# Fitting a helical minibinder to a sugar phosphotransferase

This site on protein-N(Pi)-phosphohistidine--sugar phosphotransferase from Lactobacillales posed a mixed chemical problem. Hydrophobic side chains lay among threonine hydroxyls and beside a glycine-rich loop, so a binder had to cover greasy surface without stranding polar groups. All structures and binding outcomes here were computed, not measured.

Target sequence: MPARILVACGNGIATSTVVASKIRSFMEDKGLPVDTTQTKLMEVPGKVEGFDLLVTTGEFDGKTHGVPYVKGMPILTGIGADNTFNEIYKIIKEKEG

Starting binder, 84 residues: SNEYGVSEKEMREILKKYGGLIRNFRKLMLGIARDGGKDALDEIDEIFSEFRKQIAALGPKHLFLNLLVDEIRAEVDRVIKELQ

Co-folded model of the target and the binder:
Amino acid sequence: MPARILVACGNGIATSTVVASKIRSFMEDKGLPVDTTQTKLMEVPGKVEGFDLLVTTGEFDGKTHGVPYVKGMPILTGIGADNTFNEIYKIIKEKEG
Amino acid sequence: SNEYGVSEKEMREILKKYGGLIRNFRKLMLGIARDGGKDALDEIDEIFSEFRKQIAALGPKHLFLNLLVDEIRAEVDRVIKELQ
């Protein structure tokens, strides 16, 4: 089964849609396709359990229930995007094994 | 006067490295504005704030990039006003 990434945005579905699409594209190109689910930051503590990775575009200080957390703003803005994609890949690759 | 402490050569090098990224940022922000209008303003404010923080973190010689960001913000505001 593909890894499941929760993508969370503070203000609107449009930014999480962009980030989720870019993550899916990147991971497909790397041979590790993923499923994404989008939510609002306030809903993350109630939804994050069972996901393999949390990616946010706003500040998040809530409970992750042990789920790894990556800040996704660099994917949205482009500054530091490569490093953020590589971090996501590393986390998902480790779960493959 | 060069209030950012950046030579013309340095500006060209920075723009070569970051110009494409800023053009893509412009496309993103205009898209959000056209799709959401006034209802997207809080989201737009947050994203601009984070982008400016990221520019500042690149170092003081990169602050002139905020001139381009200011131009993009003016475009965004005009689009939103025109949708009212």
């Amino acid at each position: 089964m593909p890894a499941r990434i929760l993508v969370a945005c503070g203000n609107g579905i449009a930014t999480s849609t962009v980030v989720a699409s870019k993550i899916r594209s990147f991971m497909e190109d790397k041979g590790l396709p993923v499923d994404t689910t989008q939510t609002k930051l306030m809903e993350v503590p109630g939804k994050v359990e069972g996901f393999d990775l949390l990616v946010t575009t706003g500040e998040f200080d809530g409970k992750t229930h042990g789920v790894p957390y990556v800040k996704g703003m660099p994917i949205l803005t482009g500054i530091g995007a490569d490093n953020t994609f590589n971090e996501i890949y590393k986390i998902i690759k480790e779960k493959e094994g | 006067s060069n209030e950012y402490g950046v030579s013309e050569k340095e500006m060209r090098e920075i723009l070569k490295k970051y110009g494409g990224l800023i053009r893509n940022f412009r496309k993103l922000m205009l898209g959000i504005a056209r799709d959401g209008g006034k209802d997207a303003l809080d989201e737009i404010d947050e994203i601009f704030s984070e982008f400016r923080k990221q520019i500042a973190a690149l170092g003081p010689k990169h602050l002139f990039l905020n001139l381009l960001v200011d131009e993009i913000r003016a475009e965004v505001d005009r689009v939103i006003k025109e949708l009212q």

The binder met the site with two helices. Each mutant was made from, and compared with, the best design so far, called the baseline.

## Q54K

Binder Q54, on helix 2, hydrogen-bonded to target T77 and lay against T77 and I79. Q54K gave a predicted loss in affinity. The mutant could not be placed reliably, so no contacts were available to explain the loss.

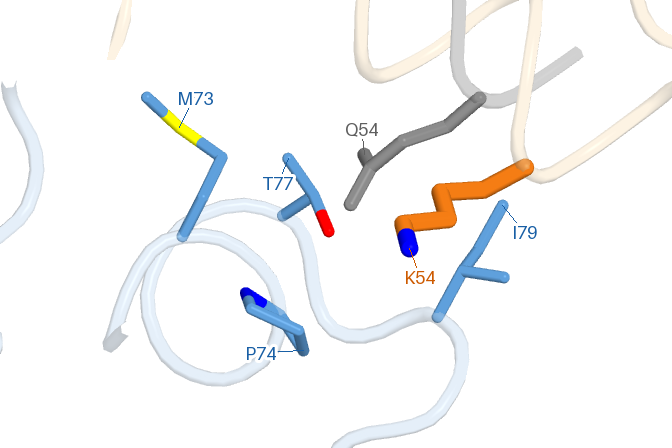
Q54K, with the old side chain gray, the new one orange, and target M73, P74, T77 and I79 blue. Each close-up shows one of several predicted models, with close polar atoms joined by dashes; the text counts only contacts that most of the models share.

## L28N

On helix 1, binder L28 rested against target L76. The modelled effect of L28N was to improve binding greatly, and it became the baseline. The asparagine touched target V18 and hydrogen-bonded to the L76 backbone, probably satisfying a polar group that leucine could only cover. Binder I32 also gained target A14, and binder E43 bonded to the target G10 backbone.

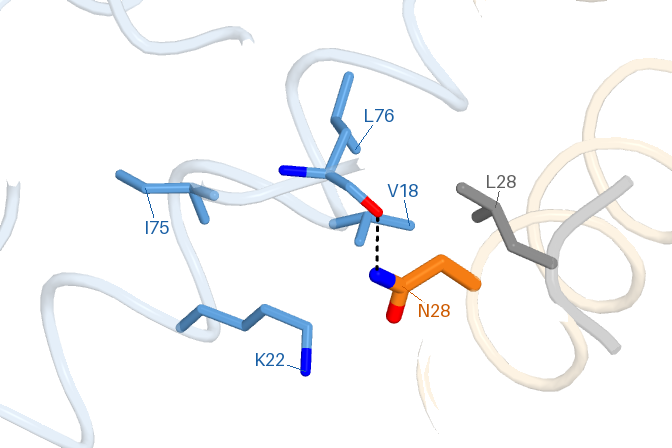
L28N beside target V18, K22, I75 and L76.

## E50D

Binder E50, on helix 2, lay against target M73. Following E50D, predicted affinity decreased sharply. No dependable pose emerged, though aspartate's shorter reach and poorer helix propensity were plausible causes.

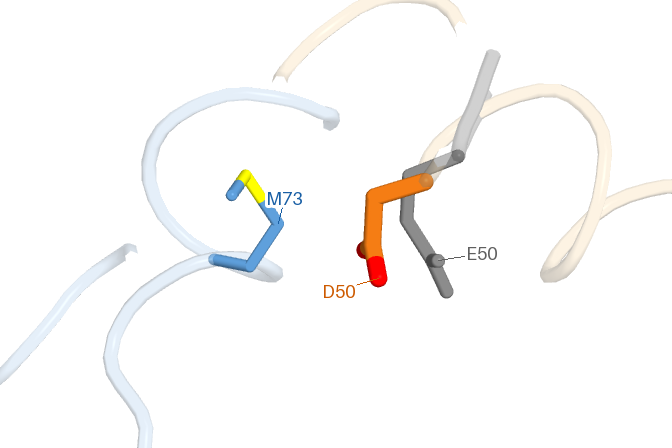
E50D beside target M73.

## G31T

Binder G31, on helix 1, had no consistent contact with the target. The G31T mutant was expected to bind far more avidly and was carried forward. Threonine reached target V18, apparently filling space that glycine had left empty.

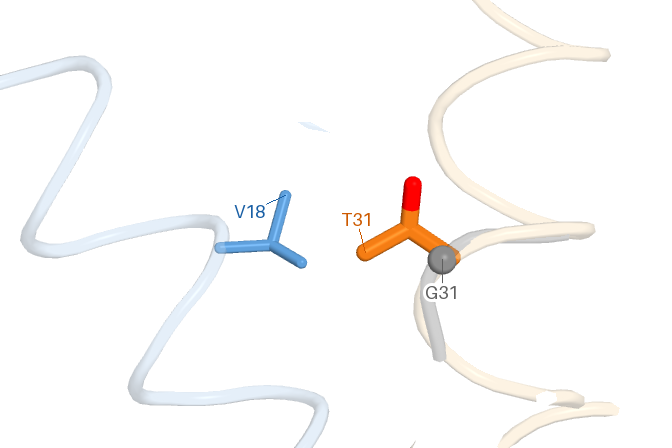
G31T beside target V18.

## F25T

Binder F25, on helix 1, leaned on target T77. F25T brought a large computed loss in affinity. Threonine touched target L76 and T77 and bonded to the T77 backbone, and binder E43 gained target G12, but binder L21 lost target G78 and I79. A β-branched side chain here may have disturbed the seating of the helix.

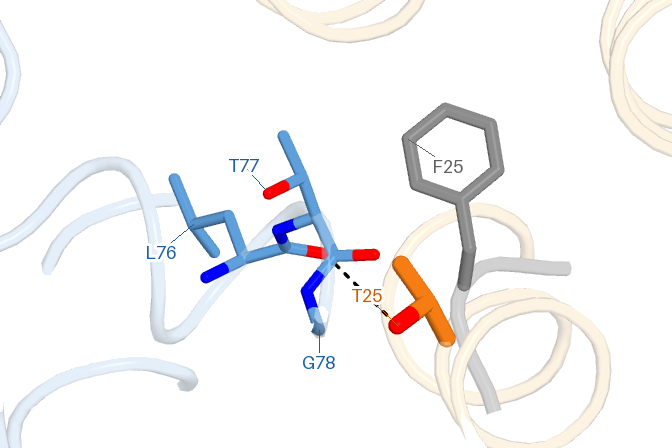
F25T with target L76, T77 and G78.

## Q54E

In this baseline, binder Q54 had its original contacts plus a hydrogen bond to the target I79 backbone. The predicted effect of Q54E was to reduce binding. Glutamate kept everything except that backbone bond, suggesting a need for the amide's donor group, which a carboxylate lacks.

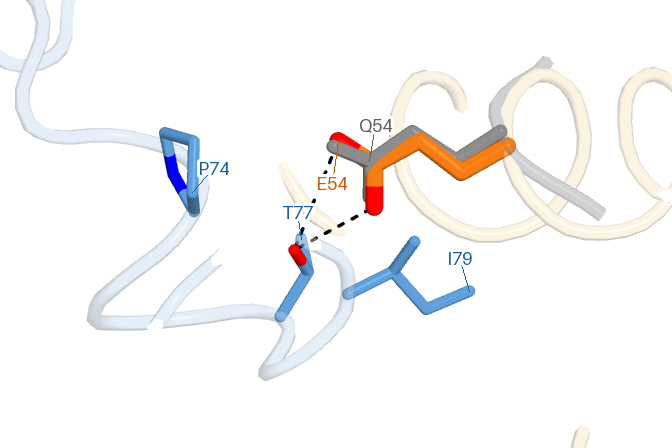
Q54E with target P74, T77 and I79.

## F51M

Binder F51, on helix 2, covered target T77 and I79. After F51M, modelled affinity was about the same, and the baseline kept phenylalanine. Methionine covered the same pair, so hydrophobic bulk seemed to matter more than aromaticity.

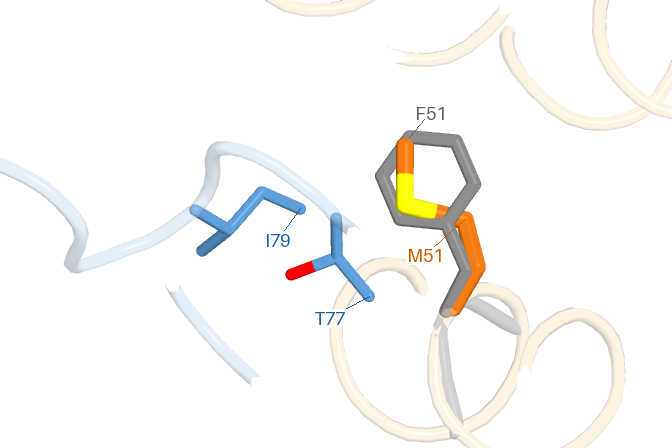
F51M with target T77 and I79.

## I32Y

Binder I32, on helix 1, sat among target A14, T15 and V18. The I32Y mutant was expected to bind far less avidly. Its placement was uncertain; the ring was probably too large for that space.

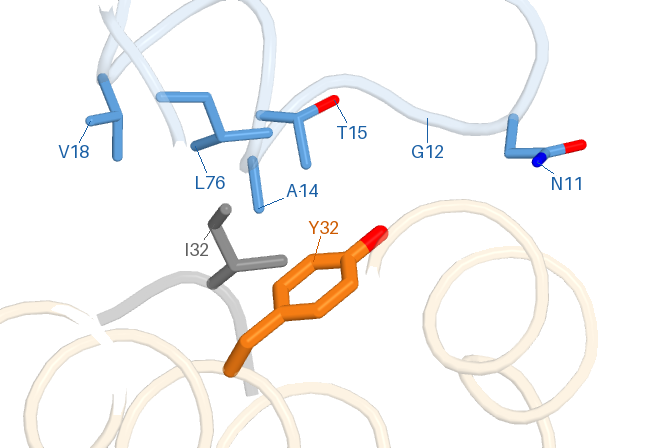
I32Y near target A14, T15, V18 and L76.

## Q54L

Q54L replaced the binder amide that bonded to target T77 and the I79 backbone. The result was a predicted loss in affinity. Leucine touched only target I79, and although binder E46 gained target M73, packing apparently could not replace the hydrogen bonds.

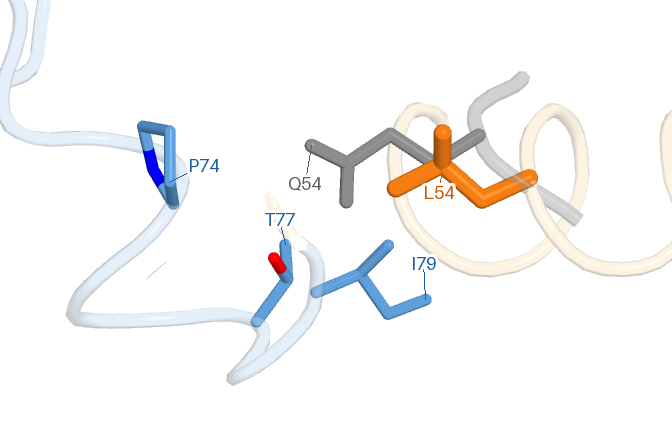
Q54L with target P74, T77 and I79.

## E50G

E50G removed the binder side chain lying against target M73. Its computed effect was to reduce binding. Glycine only grazed M73, binder Q54 stopped packing against target T77, and binder E43 lost a bond to the target G12 backbone. New contacts from binder I32 to target L76 and binder E43 to target C9 did not appear to compensate. As with aspartate, both reach and helix stability may have suffered.

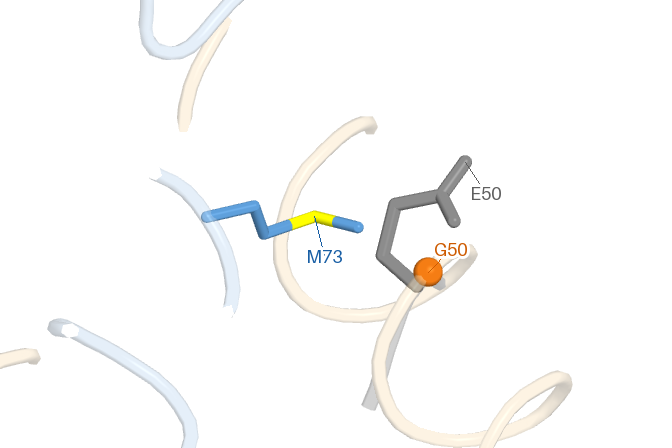
E50G beside target M73.

## E43M

Binder E43, on helix 2, touched target G10 and hydrogen-bonded to T15 and the backbone of G10 and G12. Following E43M, predicted affinity fell steeply, and the model settled on no reliable pose. Backbone amides and a hydroxyl are natural partners for a carboxylate, and a thioether presumably served them poorly.

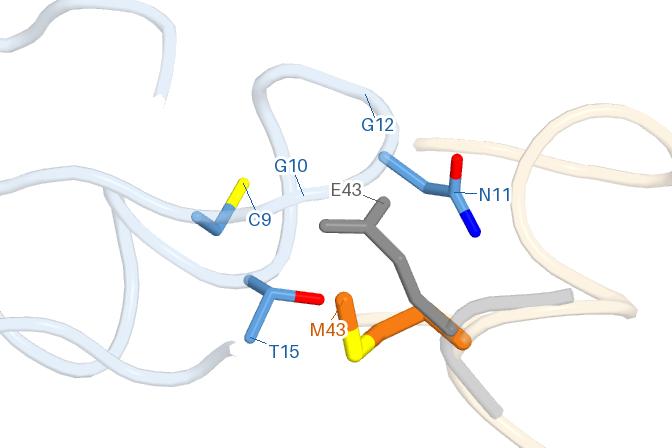
E43M with target C9, G10, N11, G12 and T15.

## E43Y

E43Y put a phenol where the binder carboxylate had engaged target G10, G12 and T15. This mutant was expected to bind far less avidly. It too lacked a trustworthy pose, and I suspect that one hydroxyl on a bulky ring could not stand in for a compact anion.

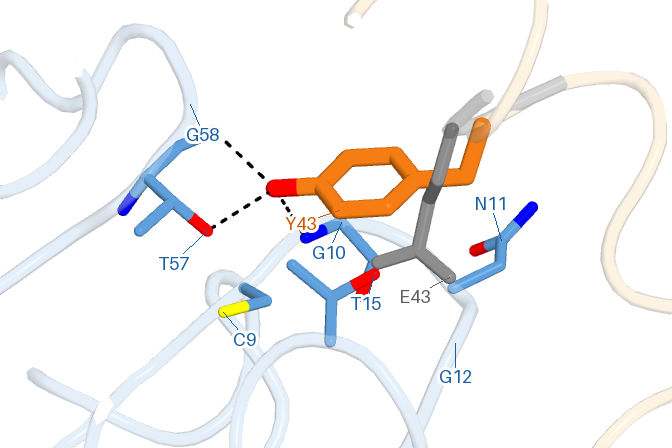
E43Y with the target C9 to G12 segment, T15, T57 and G58.

## F25V

F25V exchanged the binder ring on target T77 for a small, branched hydrocarbon. It gave a large modelled loss in affinity. Valine still touched T77, and binder E43 lost its packing against target G10, changes too modest to explain much. Valine shares threonine's β-branch, which again suggested a problem of shape.

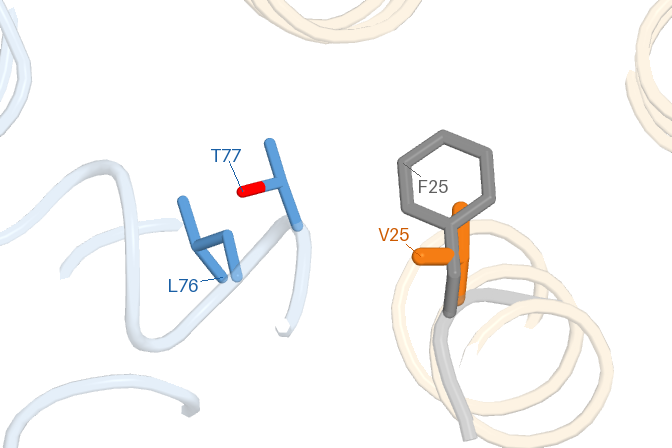
F25V with target L76 and T77.

## F25S

F25S replaced the same ring on target T77 with a small, unbranched alcohol. It did essentially nothing to predicted binding, and the baseline stayed. Serine kept the T77 contact. Binder L21 lost target G78 and I79, but binder I22 reached I79, while binder N28 gained packing against target K22 and a bond to the target I75 backbone. The ring thus seemed dispensable, and branching explained the series better than the loss of L21's contacts did.

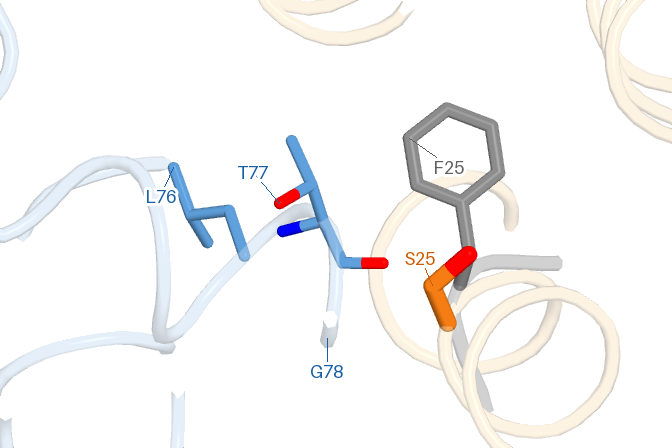
F25S with target L76, T77 and G78.

## N28E

Binder N28 now touched target V18 and hydrogen-bonded to target K22 and the L76 backbone. Following N28E, computed affinity decreased sharply. Glutamate lay against V18 and K22 and formed a salt bridge with the lysine, but lost the backbone bond, and binder T31 came off target V18. The ion pair was apparently poor compensation.

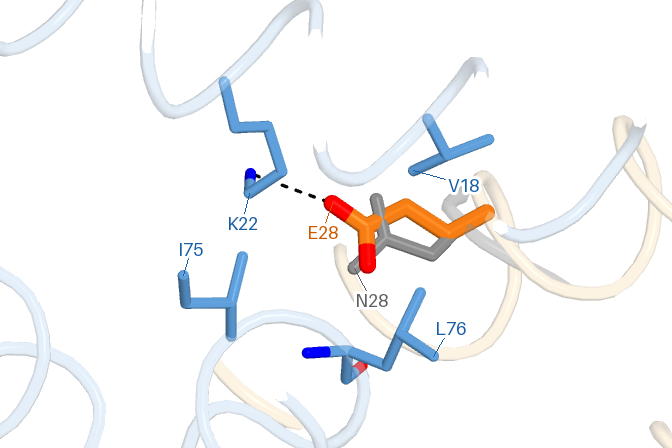
N28E beside target V18, K22, I75 and L76.

## Q54S

Q54S shortened the binder side chain spanning target T77 and I79. The mutant was expected to bind less avidly. Serine touched only I79 and made neither hydrogen bond, probably for lack of reach.

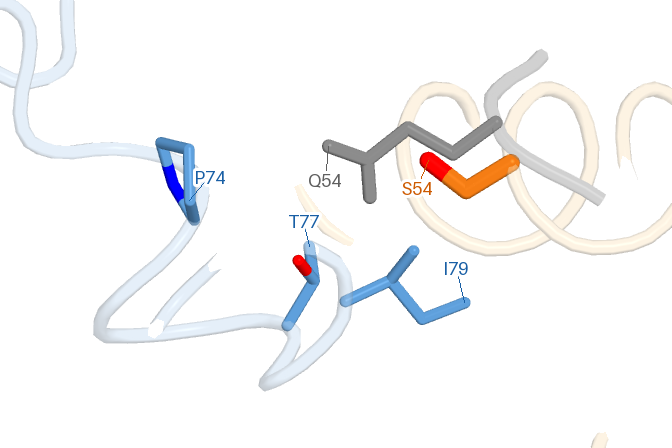
Q54S with target P74, T77 and I79.

## D35L

Binder D35, on helix 1, just brushed target A14. D35L gave a predicted gain in affinity and became the baseline. Leucine settled against target A14 and T17, whose methyl groups probably suited it better than they had a charge. Binder E46 gained target M73, while binder E43 lost its bond to the target G12 backbone.

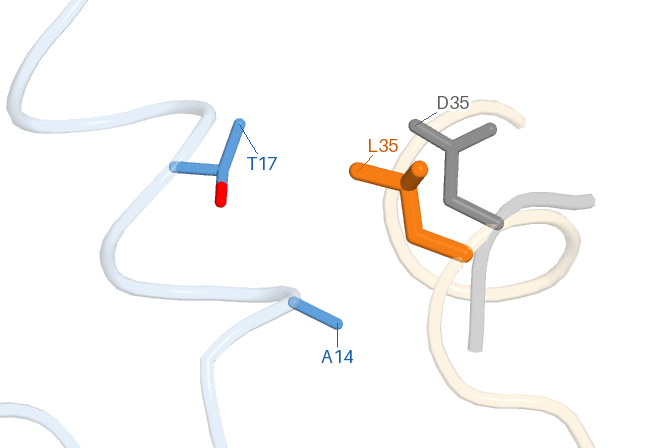
D35L with target A14 and T17.

## L28N+G31T+D35L

The best design overall carried L28N+G31T+D35L. Its interface was modelled with confidence, and its predicted binding was far better than that of the start.

Final binder: SNEYGVSEKEMREILKKYGGLIRNFRKNMLTIARLGGKDALDEIDEIFSEFRKQIAALGPKHLFLNLLVDEIRAEVDRVIKELQ

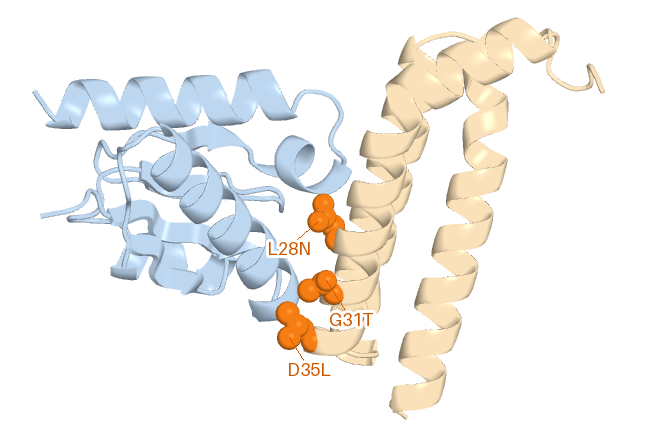
The whole final complex, with the target pale blue, the binder pale orange, and the L28N+G31T+D35L side chains as orange spheres.

## What this target wants from a binder

On binder helix 1, the predictions favored a short, neutral amide at 28, bonding to the target L76 backbone and K22. They also favored threonine at 31, isoleucine at 32 and leucine at 35, which together covered target A14, T15, T17 and V18.

On binder helix 2, they favored a carboxylate at 43 for the target's glycine-rich loop and T15, glutamate at 50 against target M73, and glutamine at 54 for target T77 and I79. Binder position 51 accepted phenylalanine or methionine. Binder L21 and I47 also made contacts but were never mutated.

The predictions disfavored β-branching at binder position 25, leucine or glutamate at 28, tyrosine at 32, the uncharged residues tried at 43, shorter residues at 50, and every replacement tried at 54. Broadly, they rewarded snug nonpolar packing, with polar side chains of matching length and hydrogen-bonding character where the target presented its backbone.